# Editing a nanobody against a phage tail assembly protein

The target, a phage tail assembly protein: MENKKQNTAAEESGNIFAVAEKQDEATANDGVFTLHLTRPLEHEGKSYSDLTFDFDSLSGSDSLAIERELQMLGHTVIVANFDSEYLIRVCVKACTEPLGIDALGKLSIRDFNRLRNTVRGFLSRKE

The starting nanobody, numbered sequentially along its chain: DVQLQASGGGSVQAGGSLRLSCVASQNILIFLFMGWYRQVPGSQRERVALIKGDGTVYAGSVEGRFTISRDNAKNSIYLQMNNLKPEDSAVYYCRAYRGRSYWGQGTQVTVSS

Modelled complex:
């Protein structure tokens, strides 16, 4: 018990929360974010336990396309970084899986808020 | 408005091949992703293959037998279906996504044993 070879497992267990938080922050800083879901997303016969978003793959053209889409839906974007309809559509474009708004809308509210906060942080960075 | 026209279905014996086509009324470069779904009466529509950027995703039941492709000049996507099985019999629908999903009317595929 005291000198078991499970020290490695205990070390990893003991840092699970700290490691997860560091991964989220570091991934967001690289423009790539992996969201480890608190519950699986079930969509079109597939179950996702995590989702990856490549925000650096997007350009200003993507931002303008999102605003055009929202305008056609009767939604005016005033402050993009605080507009949830805009932010979630950034995530749809950045998602490495072919998942639309209907799929991301199935996320738990906790996971949805984690995603929204991350993309807002990415868009607000000055680096 | 976006319109999608699927075609190329038909009847074929098991082991045979078919090629489905889906032609969009607009430049397909405006869509975030496109793909193929299928539905047997009384069941939910099932994802078969999707293309997004340079990546593709296939259902496990069709991987290695079906190939999705895109021809931007013809505003079309295709589904090459090889080594068809009776369980592949369904109505096949094309899908295009841009802010919402747009669906074609479907084309029937029937595979006899």
């Amino acid at each position: 018990m005291e000198n078991k070879k499970q020290n490695t497992a205990a070390e990893e267990s003991g840092n699970i929360f700290a490691v997860a938080e560091k991964q989220d922050e570091a991934t967001a800083n690289d423009g790539v974010f992996t969201l480890h879901l608190t519950r699986p997303l079930e969509h079109e016969g597939k179950s996702y336990s995590d989702l990856t978003f490549d925000f650096d793959s997007l350009s200003g053209s993507d931002s303008l396309a999102i605003e055009r889409e929202l305008q056609m839906l009767g939604h005016t974007v005033i402050v993009a970084n605080f507009d949830s309809e805009y932010l979630i559509r950034v995530c749809v474009k950045a998602c490495t899986e072919p998942l639309g708004i209907d799929a991301l809308g199935k996320l738990s509210i906790r996971d949805f808020n984690r995603l929204r906060n991350t993309v807002r942080g990415f868009l607000s960075r000055k680096e | 408005d976006v319109q999608l026209q699927a075609s190329g279905g038909g009847s074929v014996q098991a082991g045979g091949s078919l090629r489905l086509s889906c032609v969009a009324s607009q430049n397909i470069l405006i869509f975030l992703f496109m793909g193929w779904y299928r539905q047997v009466p009384g069941s939910q529509r099932e994802r078969v293959a999707l293309i997004k950027g340079d990546g593709t995703v296939y259902a496990g039941s069709v991987e290695g037998r079906f190939t999705i492709s895109r021809d931007n000049a013809k505003n079309s996507i295709y589904l090459q279906m090889n080594n068809l099985k009776p369980e592949d019999s369904a109505v096949y629908y094309c899908r295009a996504y841009r802010g919402r999903s747009y669906w074609g009317q479907g084309t029937q595929v029937t595979v006899s044993s």

Every structure and binding outcome here was a computer prediction, not a measurement.

## Arg95→Lys

We began with Arg95→Lys in the binder's CDR3, and predicted binding improved. The starting design had no convincing placement on the target. With lysine, a pose emerged in which this residue formed a salt bridge with Glu44, in a target loop. Both side chains are positive, so lysine's shorter reach or smaller charged tip may have suited the site. This candidate became the running best.

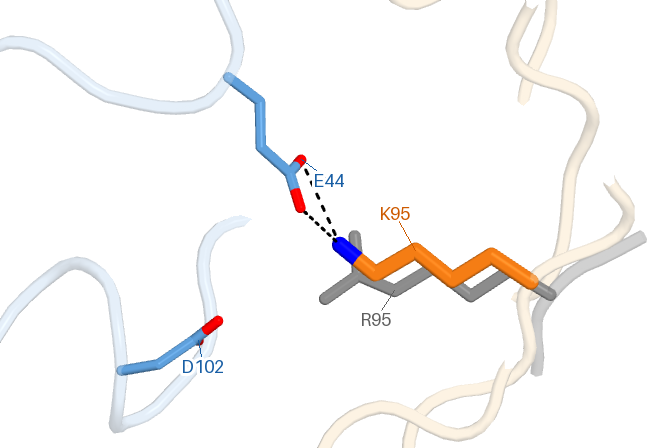
Arg95→Lys near target Glu44 and Asp102, with the old side chain gray, the new one orange and target residues blue. Dashes in these pictures mark polar contacts in a single prediction; only those that persist from model to model count as bonds in the text.

## Lys52→Arg

Edited by Lys52→Arg in CDR2, the binder was expected to bind less strongly. The lysine had hydrogen-bonded to the backbone of target Val92 and Cys95 while resting against Pro98. Arginine left the pose uncertain. A compact ammonium group can reach several backbone carbonyls at once, and the broad, flat guanidinium perhaps fitted them less well. Lysine stayed.

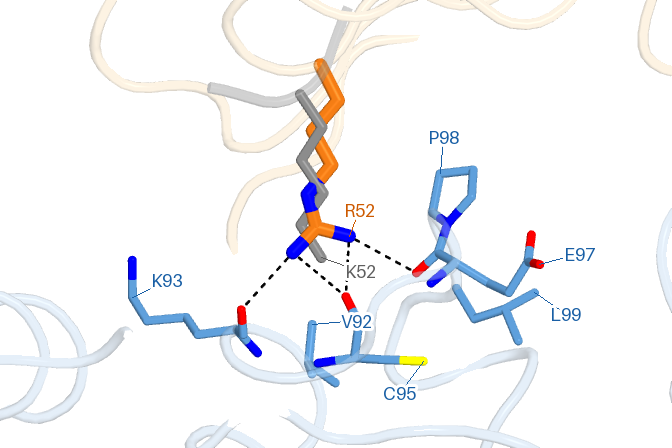
Lys52→Arg beside target Val92, Lys93, Cys95, Glu97, Pro98 and Leu99.

## Phe33→Gln

For Phe33→Gln in CDR1, the computed call was much worse. The phenyl ring had lain against Pro98 and Leu99 in a target loop, and glutamine gave no dependable pose. A flexible, polar amide was probably a poor substitute for a flat, nonpolar face, and we kept the ring.

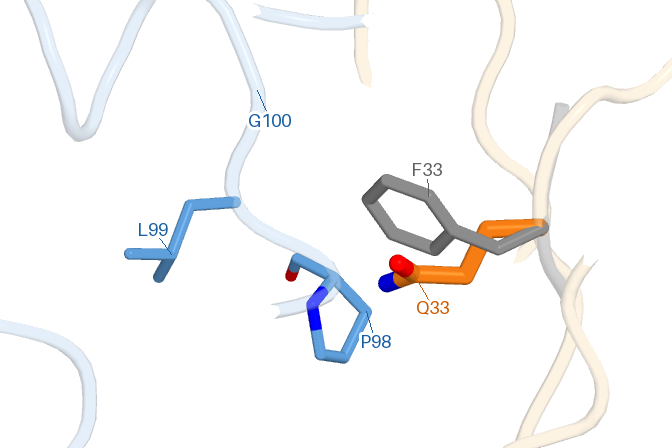
Phe33→Gln laid onto the earlier design's pose, with target Pro98, Leu99 and Gly100.

## Ile30→Tyr

The candidate Ile30→Tyr, also in CDR1, was classed as reducing predicted affinity. Neither residue touched the target consistently. Elsewhere, the binder's Gln44 lost its packing and hydrogen bond with the backbone of target Gly45, but the contacts did not show how the edit caused this. Isoleucine remained.

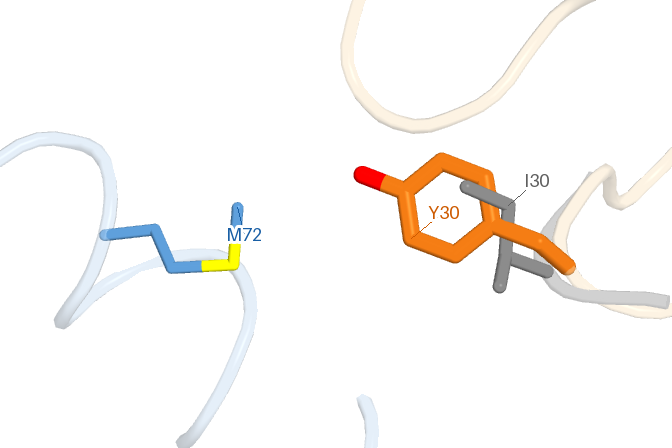
Ile30→Tyr, shown with target Met72.

## Tyr97→Ser

The Tyr97→Ser variant, in CDR3, was predicted to lose a great deal of affinity. Tyrosine had packed against target Val92 and Gly100 and hydrogen-bonded to the backbone of Ile101. With serine, the binder could not be placed reliably. Losing those contacts may have mattered in this design, though without a pose the cause remained open. The edit was dropped.

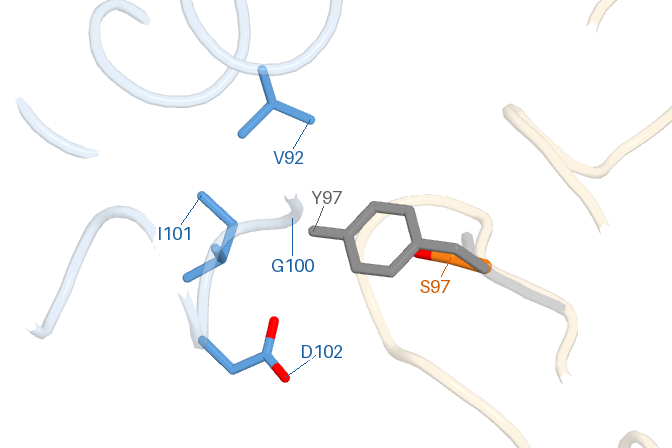
Tyr97→Ser laid onto the earlier design's pose, with target Val92, Gly100, Ile101 and Asp102.

## Gly99→Asn

Next came Gly99→Asn in CDR3, with little net effect on predicted binding. Glycine's backbone had hydrogen-bonded to Glu69 on a target helix, whereas asparagine packed against that residue. The binder's Lys52 gained a hydrogen bond to the backbone of target Glu97, and its Gln44 stopped packing on target Gly45. These exchanges apparently balanced, and the running best stood.

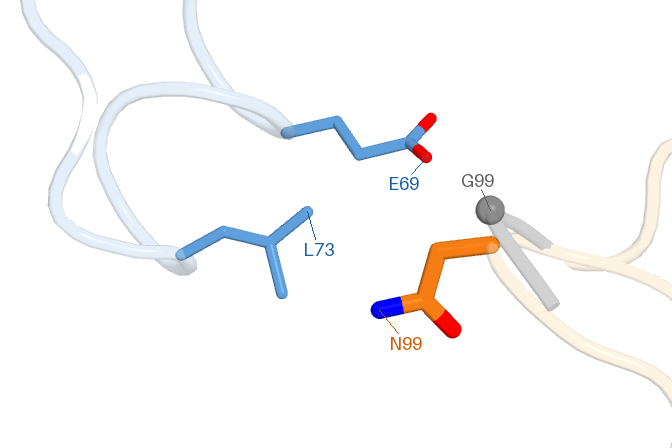
Gly99→Asn beside target Glu69 and Leu73.

## Leu32→Asp

With Leu32→Asp in CDR1, the binder was expected to bind far more strongly. Leucine had packed against Val92 and Lys93 on a target helix. Aspartate kept the Val92 contact and made a salt bridge with Lys93, which plausibly outweighed the cost of sitting near the target's negative Glu69.

The interface also adjusted farther away. The binder's framework Arg47 traded a salt bridge with target Glu97 for one with Glu44 and gained a hydrogen bond to Tyr48. Binder Lys52 reached the backbone of target Glu97, while binder Gln44 let go of target Gly45. We carried Asp32 forward with Lys95 as the running best.

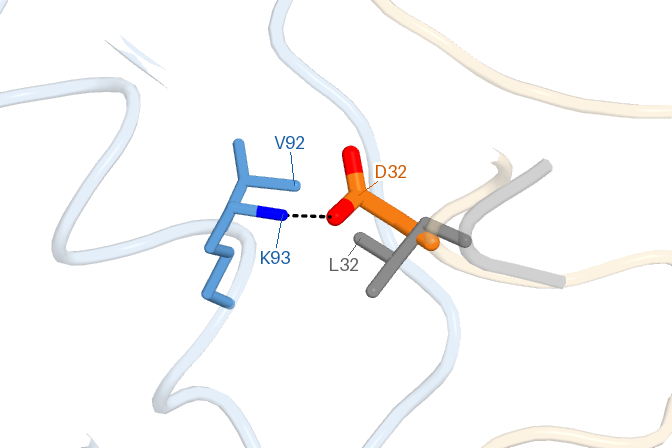
Leu32→Asp beside target Val92 and Lys93.

## Ser101→Tyr

For Ser101→Tyr in CDR3, the computed call was no real difference. Serine had only grazed target Asp102, while tyrosine packed against it and formed a hydrogen bond. Why did that buy so little? Possibly the new bond merely replaced one to water. Serine stayed.

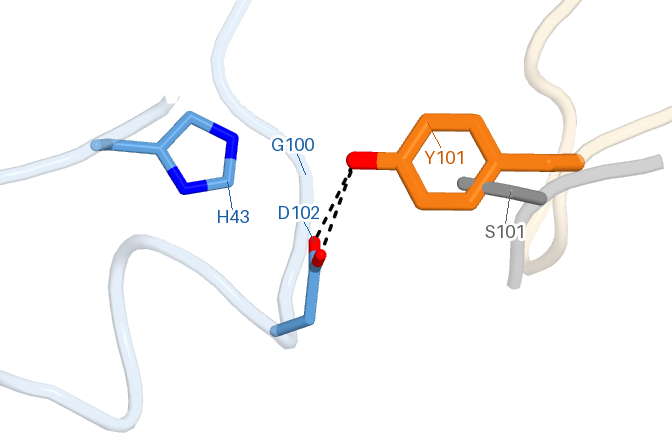
Ser101→Tyr near target His43, Gly100 and Asp102.

## Tyr97→Asp

The candidate Tyr97→Asp was classed as sharply reducing predicted affinity. In the running best, tyrosine lay against target Gly100 and hydrogen-bonded to the backbone of Ile101. Aspartate only brushed Gly100. It may have been costly to bring a charge here with no positive partner, and the edit was set aside.

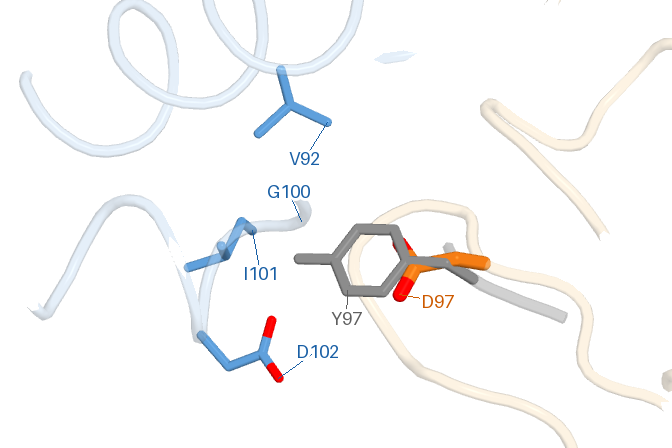
Tyr97→Asp with target Val92, Gly100, Ile101 and Asp102.

## Phe33→Met

The Phe33→Met variant was predicted to lose much of its affinity. By now the ring covered target Pro98, Leu99 and Gly100, and methionine yielded no trustworthy pose. Since methionine is also nonpolar, greasiness alone seemed insufficient for this loop. We retained phenylalanine.

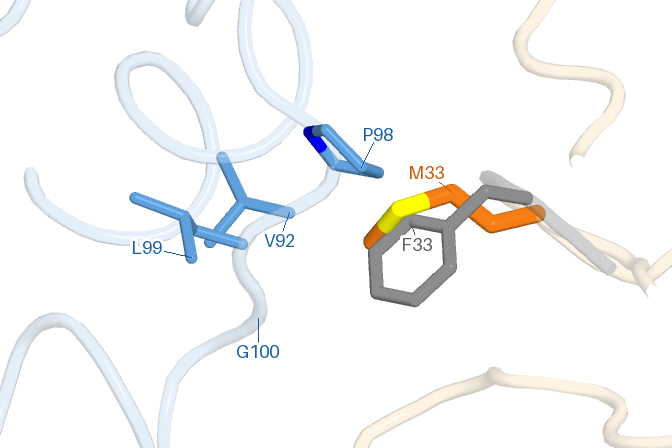
Phe33→Met with target Val92, Pro98, Leu99 and Gly100.

## Tyr97→Leu

We then changed the binder by Tyr97→Leu, and predicted binding was severely impaired. Leucine packed against target Val92, Pro98, Leu99 and Gly100, but lacked tyrosine's hydrogen bond to Ile101, and the pose moved. Binder Phe33 left target Leu99 and Gly100 and picked up Glu97, while binder Asp32 lost target Val92. The binder's Gln44 and Arg47 gained packing on target Gly45 and Lys46, respectively.

Leucine seemed to have claimed part of the surface that Phe33 needed, so its broader contact was no advantage. Tyrosine stayed.

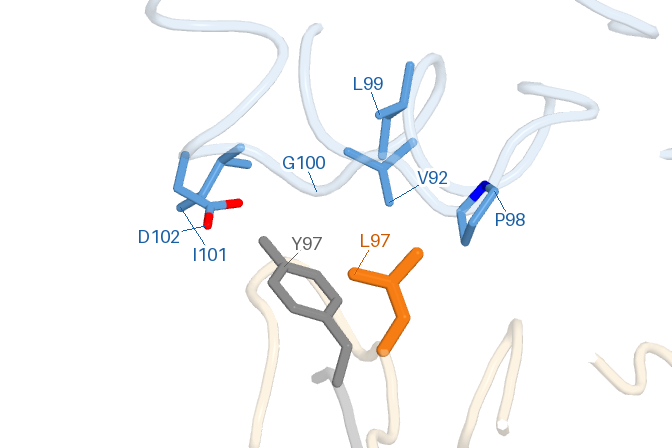
Tyr97→Leu with target Val92, Pro98, Leu99, Gly100, Ile101 and Asp102.

## Phe33→Val

Given Phe33→Val, the binder was expected to bind far less strongly. No clear pose survived the removal of the ring from target Pro98, Leu99 and Gly100. Short, branched valine presumably could not span that stretch, and the running best was unchanged.

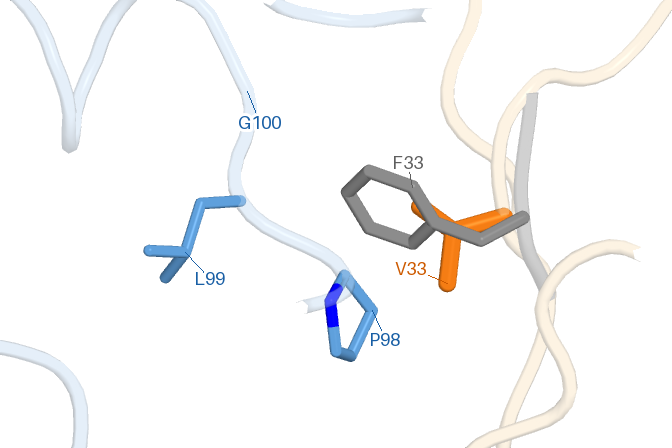
Phe33→Val laid onto the earlier design's pose, with target Pro98, Leu99 and Gly100.

## Lys95→Tyr

For Lys95→Tyr, the computed call was much worse. The edit removed the charge that had paired with target Glu44, and the binder's placement became uncertain, as it had been with arginine. Together, these results suggested that the site needed both a positive charge and a slender side chain. We kept lysine.

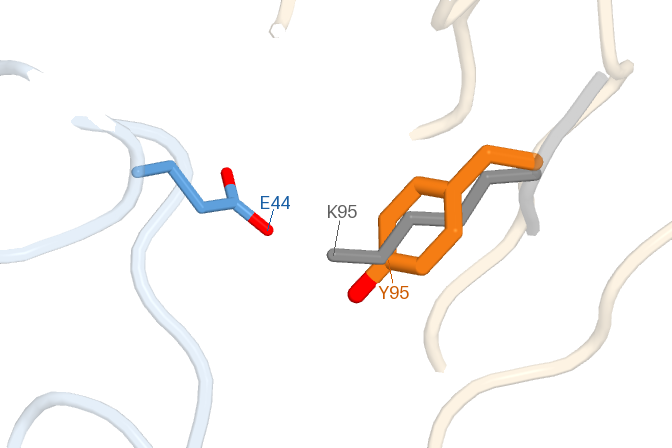
Lys95→Tyr laid onto the earlier design's pose, with target Glu44.

## Phe33→Trp

The candidate Phe33→Trp was classed as greatly reducing predicted affinity. Tryptophan is aromatic too, yet it gave no credible pose in place of phenylalanine's contacts with target Pro98, Leu99 and Gly100. Alongside glutamine, methionine and valine, it pointed to a site that required a particular size and shape. Phenylalanine remained.

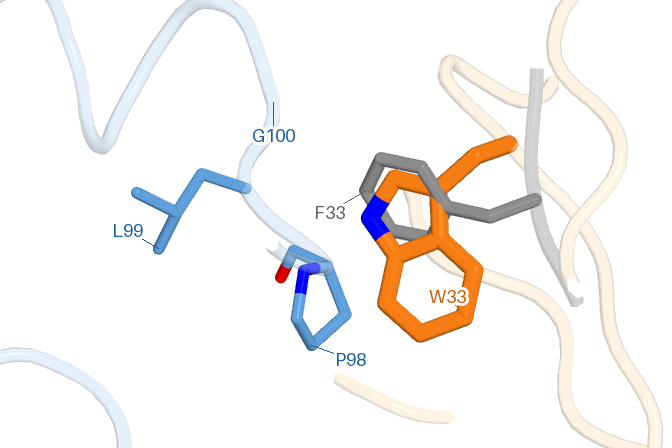
Phe33→Trp with target Pro98, Leu99 and Gly100.

## Asp32→Gln

The Asp32→Gln variant was predicted to lose substantial affinity. Neutral glutamine relieved the repulsion from target Glu69, but it gave up the Lys93 salt bridge and the Val92 packing. It merely skimmed all three residues, and the pose shifted. As with leucine, the comparison suggested that a negative charge here was worth its awkward neighbor. Aspartate stayed.

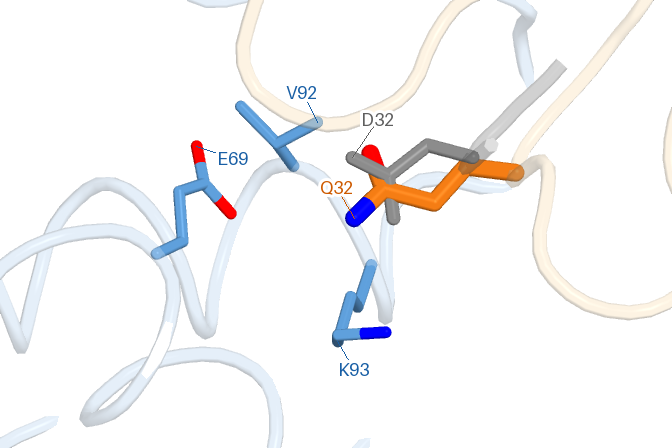
Asp32→Gln with target Glu69, Val92 and Lys93.

## Leu50→Ala

In CDR2 we made Leu50→Ala, and predicted binding was enhanced. Both residues packed against target Pro98, so the visible changes lay nearby. Binder Arg47 now packed on Pro98 as well, regained its salt bridge with target Glu97, and swapped its salt bridge with target Glu44 for a hydrogen bond between their backbones. Binder Tyr37 lost a hydrogen bond to target Glu44, and binder Asp32 lost its packing on target Val92.

The smaller side chain may have made room for Arg47 to settle against the loop. Ala50 joined Asp32 and Lys95 in the running best.

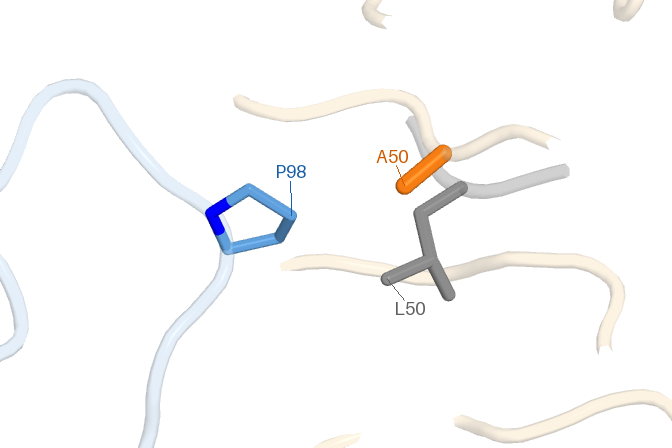
Leu50→Ala beside target Pro98.

## Tyr97→Ala

Edited by Tyr97→Ala, the binder was expected to bind about as strongly as the running best. Tyrosine had touched target Val92 and Gly100 and bonded to the backbone of Ile101, while alanine made no lasting contact. However, binder Gly99 left target Glu69 and formed a backbone hydrogen bond with Ile101. Binder Arg98 packed against target Glu69, and binder Asp32 moved away from that charge and regained target Val92.

These adjustments may have compensated for the ring, so tyrosine was evidently not indispensable. Serine, aspartate and leucine had all been tried before Leu50→Ala, so we could not tell whether the tolerance came from alanine itself or from the changed background. We kept tyrosine.

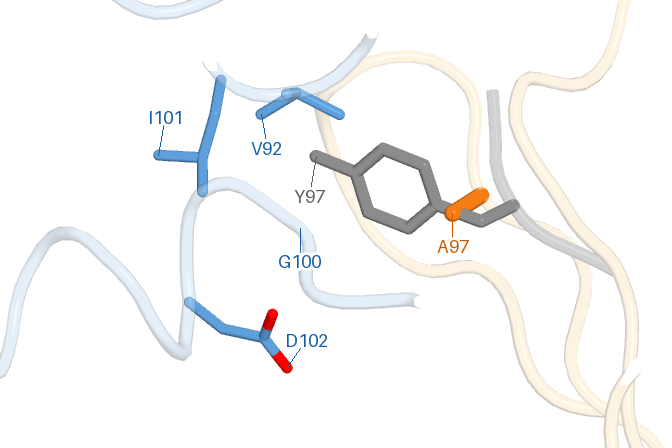
Tyr97→Ala with target Val92, Gly100, Ile101 and Asp102.

## What this target wanted from a binder

The best design overall carried Leu32→Asp/Leu50→Ala/Arg95→Lys. Its predicted binding was far better than the start's, and its interface was modelled with confidence.

Its sequence: DVQLQASGGGSVQAGGSLRLSCVASQNILIFDFMGWYRQVPGSQRERVAAIKGDGTVYAGSVEGRFTISRDNAKNSIYLQMNNLKPEDSAVYYCKAYRGRSYWGQGTQVTVSS

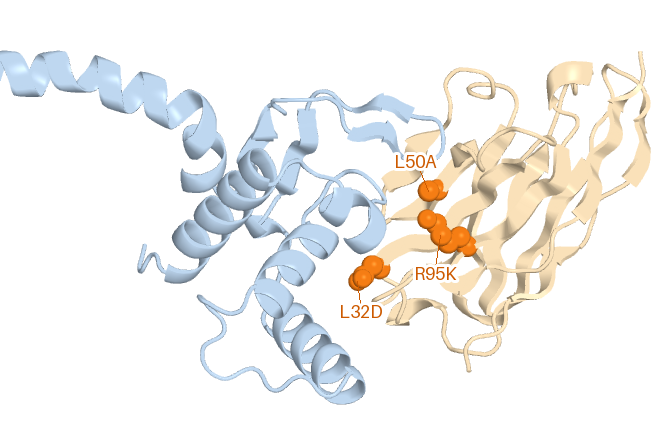
The final complex, with the target pale blue, the binder pale orange and the side chains that differ from the start as orange spheres.

The predictions favored a close fit around the target's Pro98, Leu99 and Gly100. On the binder, that meant phenylalanine at 33 and a small alanine at 50, with Arg47 and Val57 also resting on the proline. Around that nonpolar center, they favored aspartate at binder position 32 for target Lys93, lysine at 95 for target Glu44, and lysine at 52 for the backbone of target Val92, Cys95 and Glu97. At binder position 97, tyrosine was the best-supported choice, although alanine matched it in the final background.

The predictions argued against replacing Phe33, neutralizing Asp32, putting arginine in place of either lysine, or using tyrosine at 30 or 95. They also disfavored serine, aspartate and leucine at 97 in the designs where those were tried. Larger side chains at binder positions 99 and 101 brought no clear predicted gain, even when they made new contacts.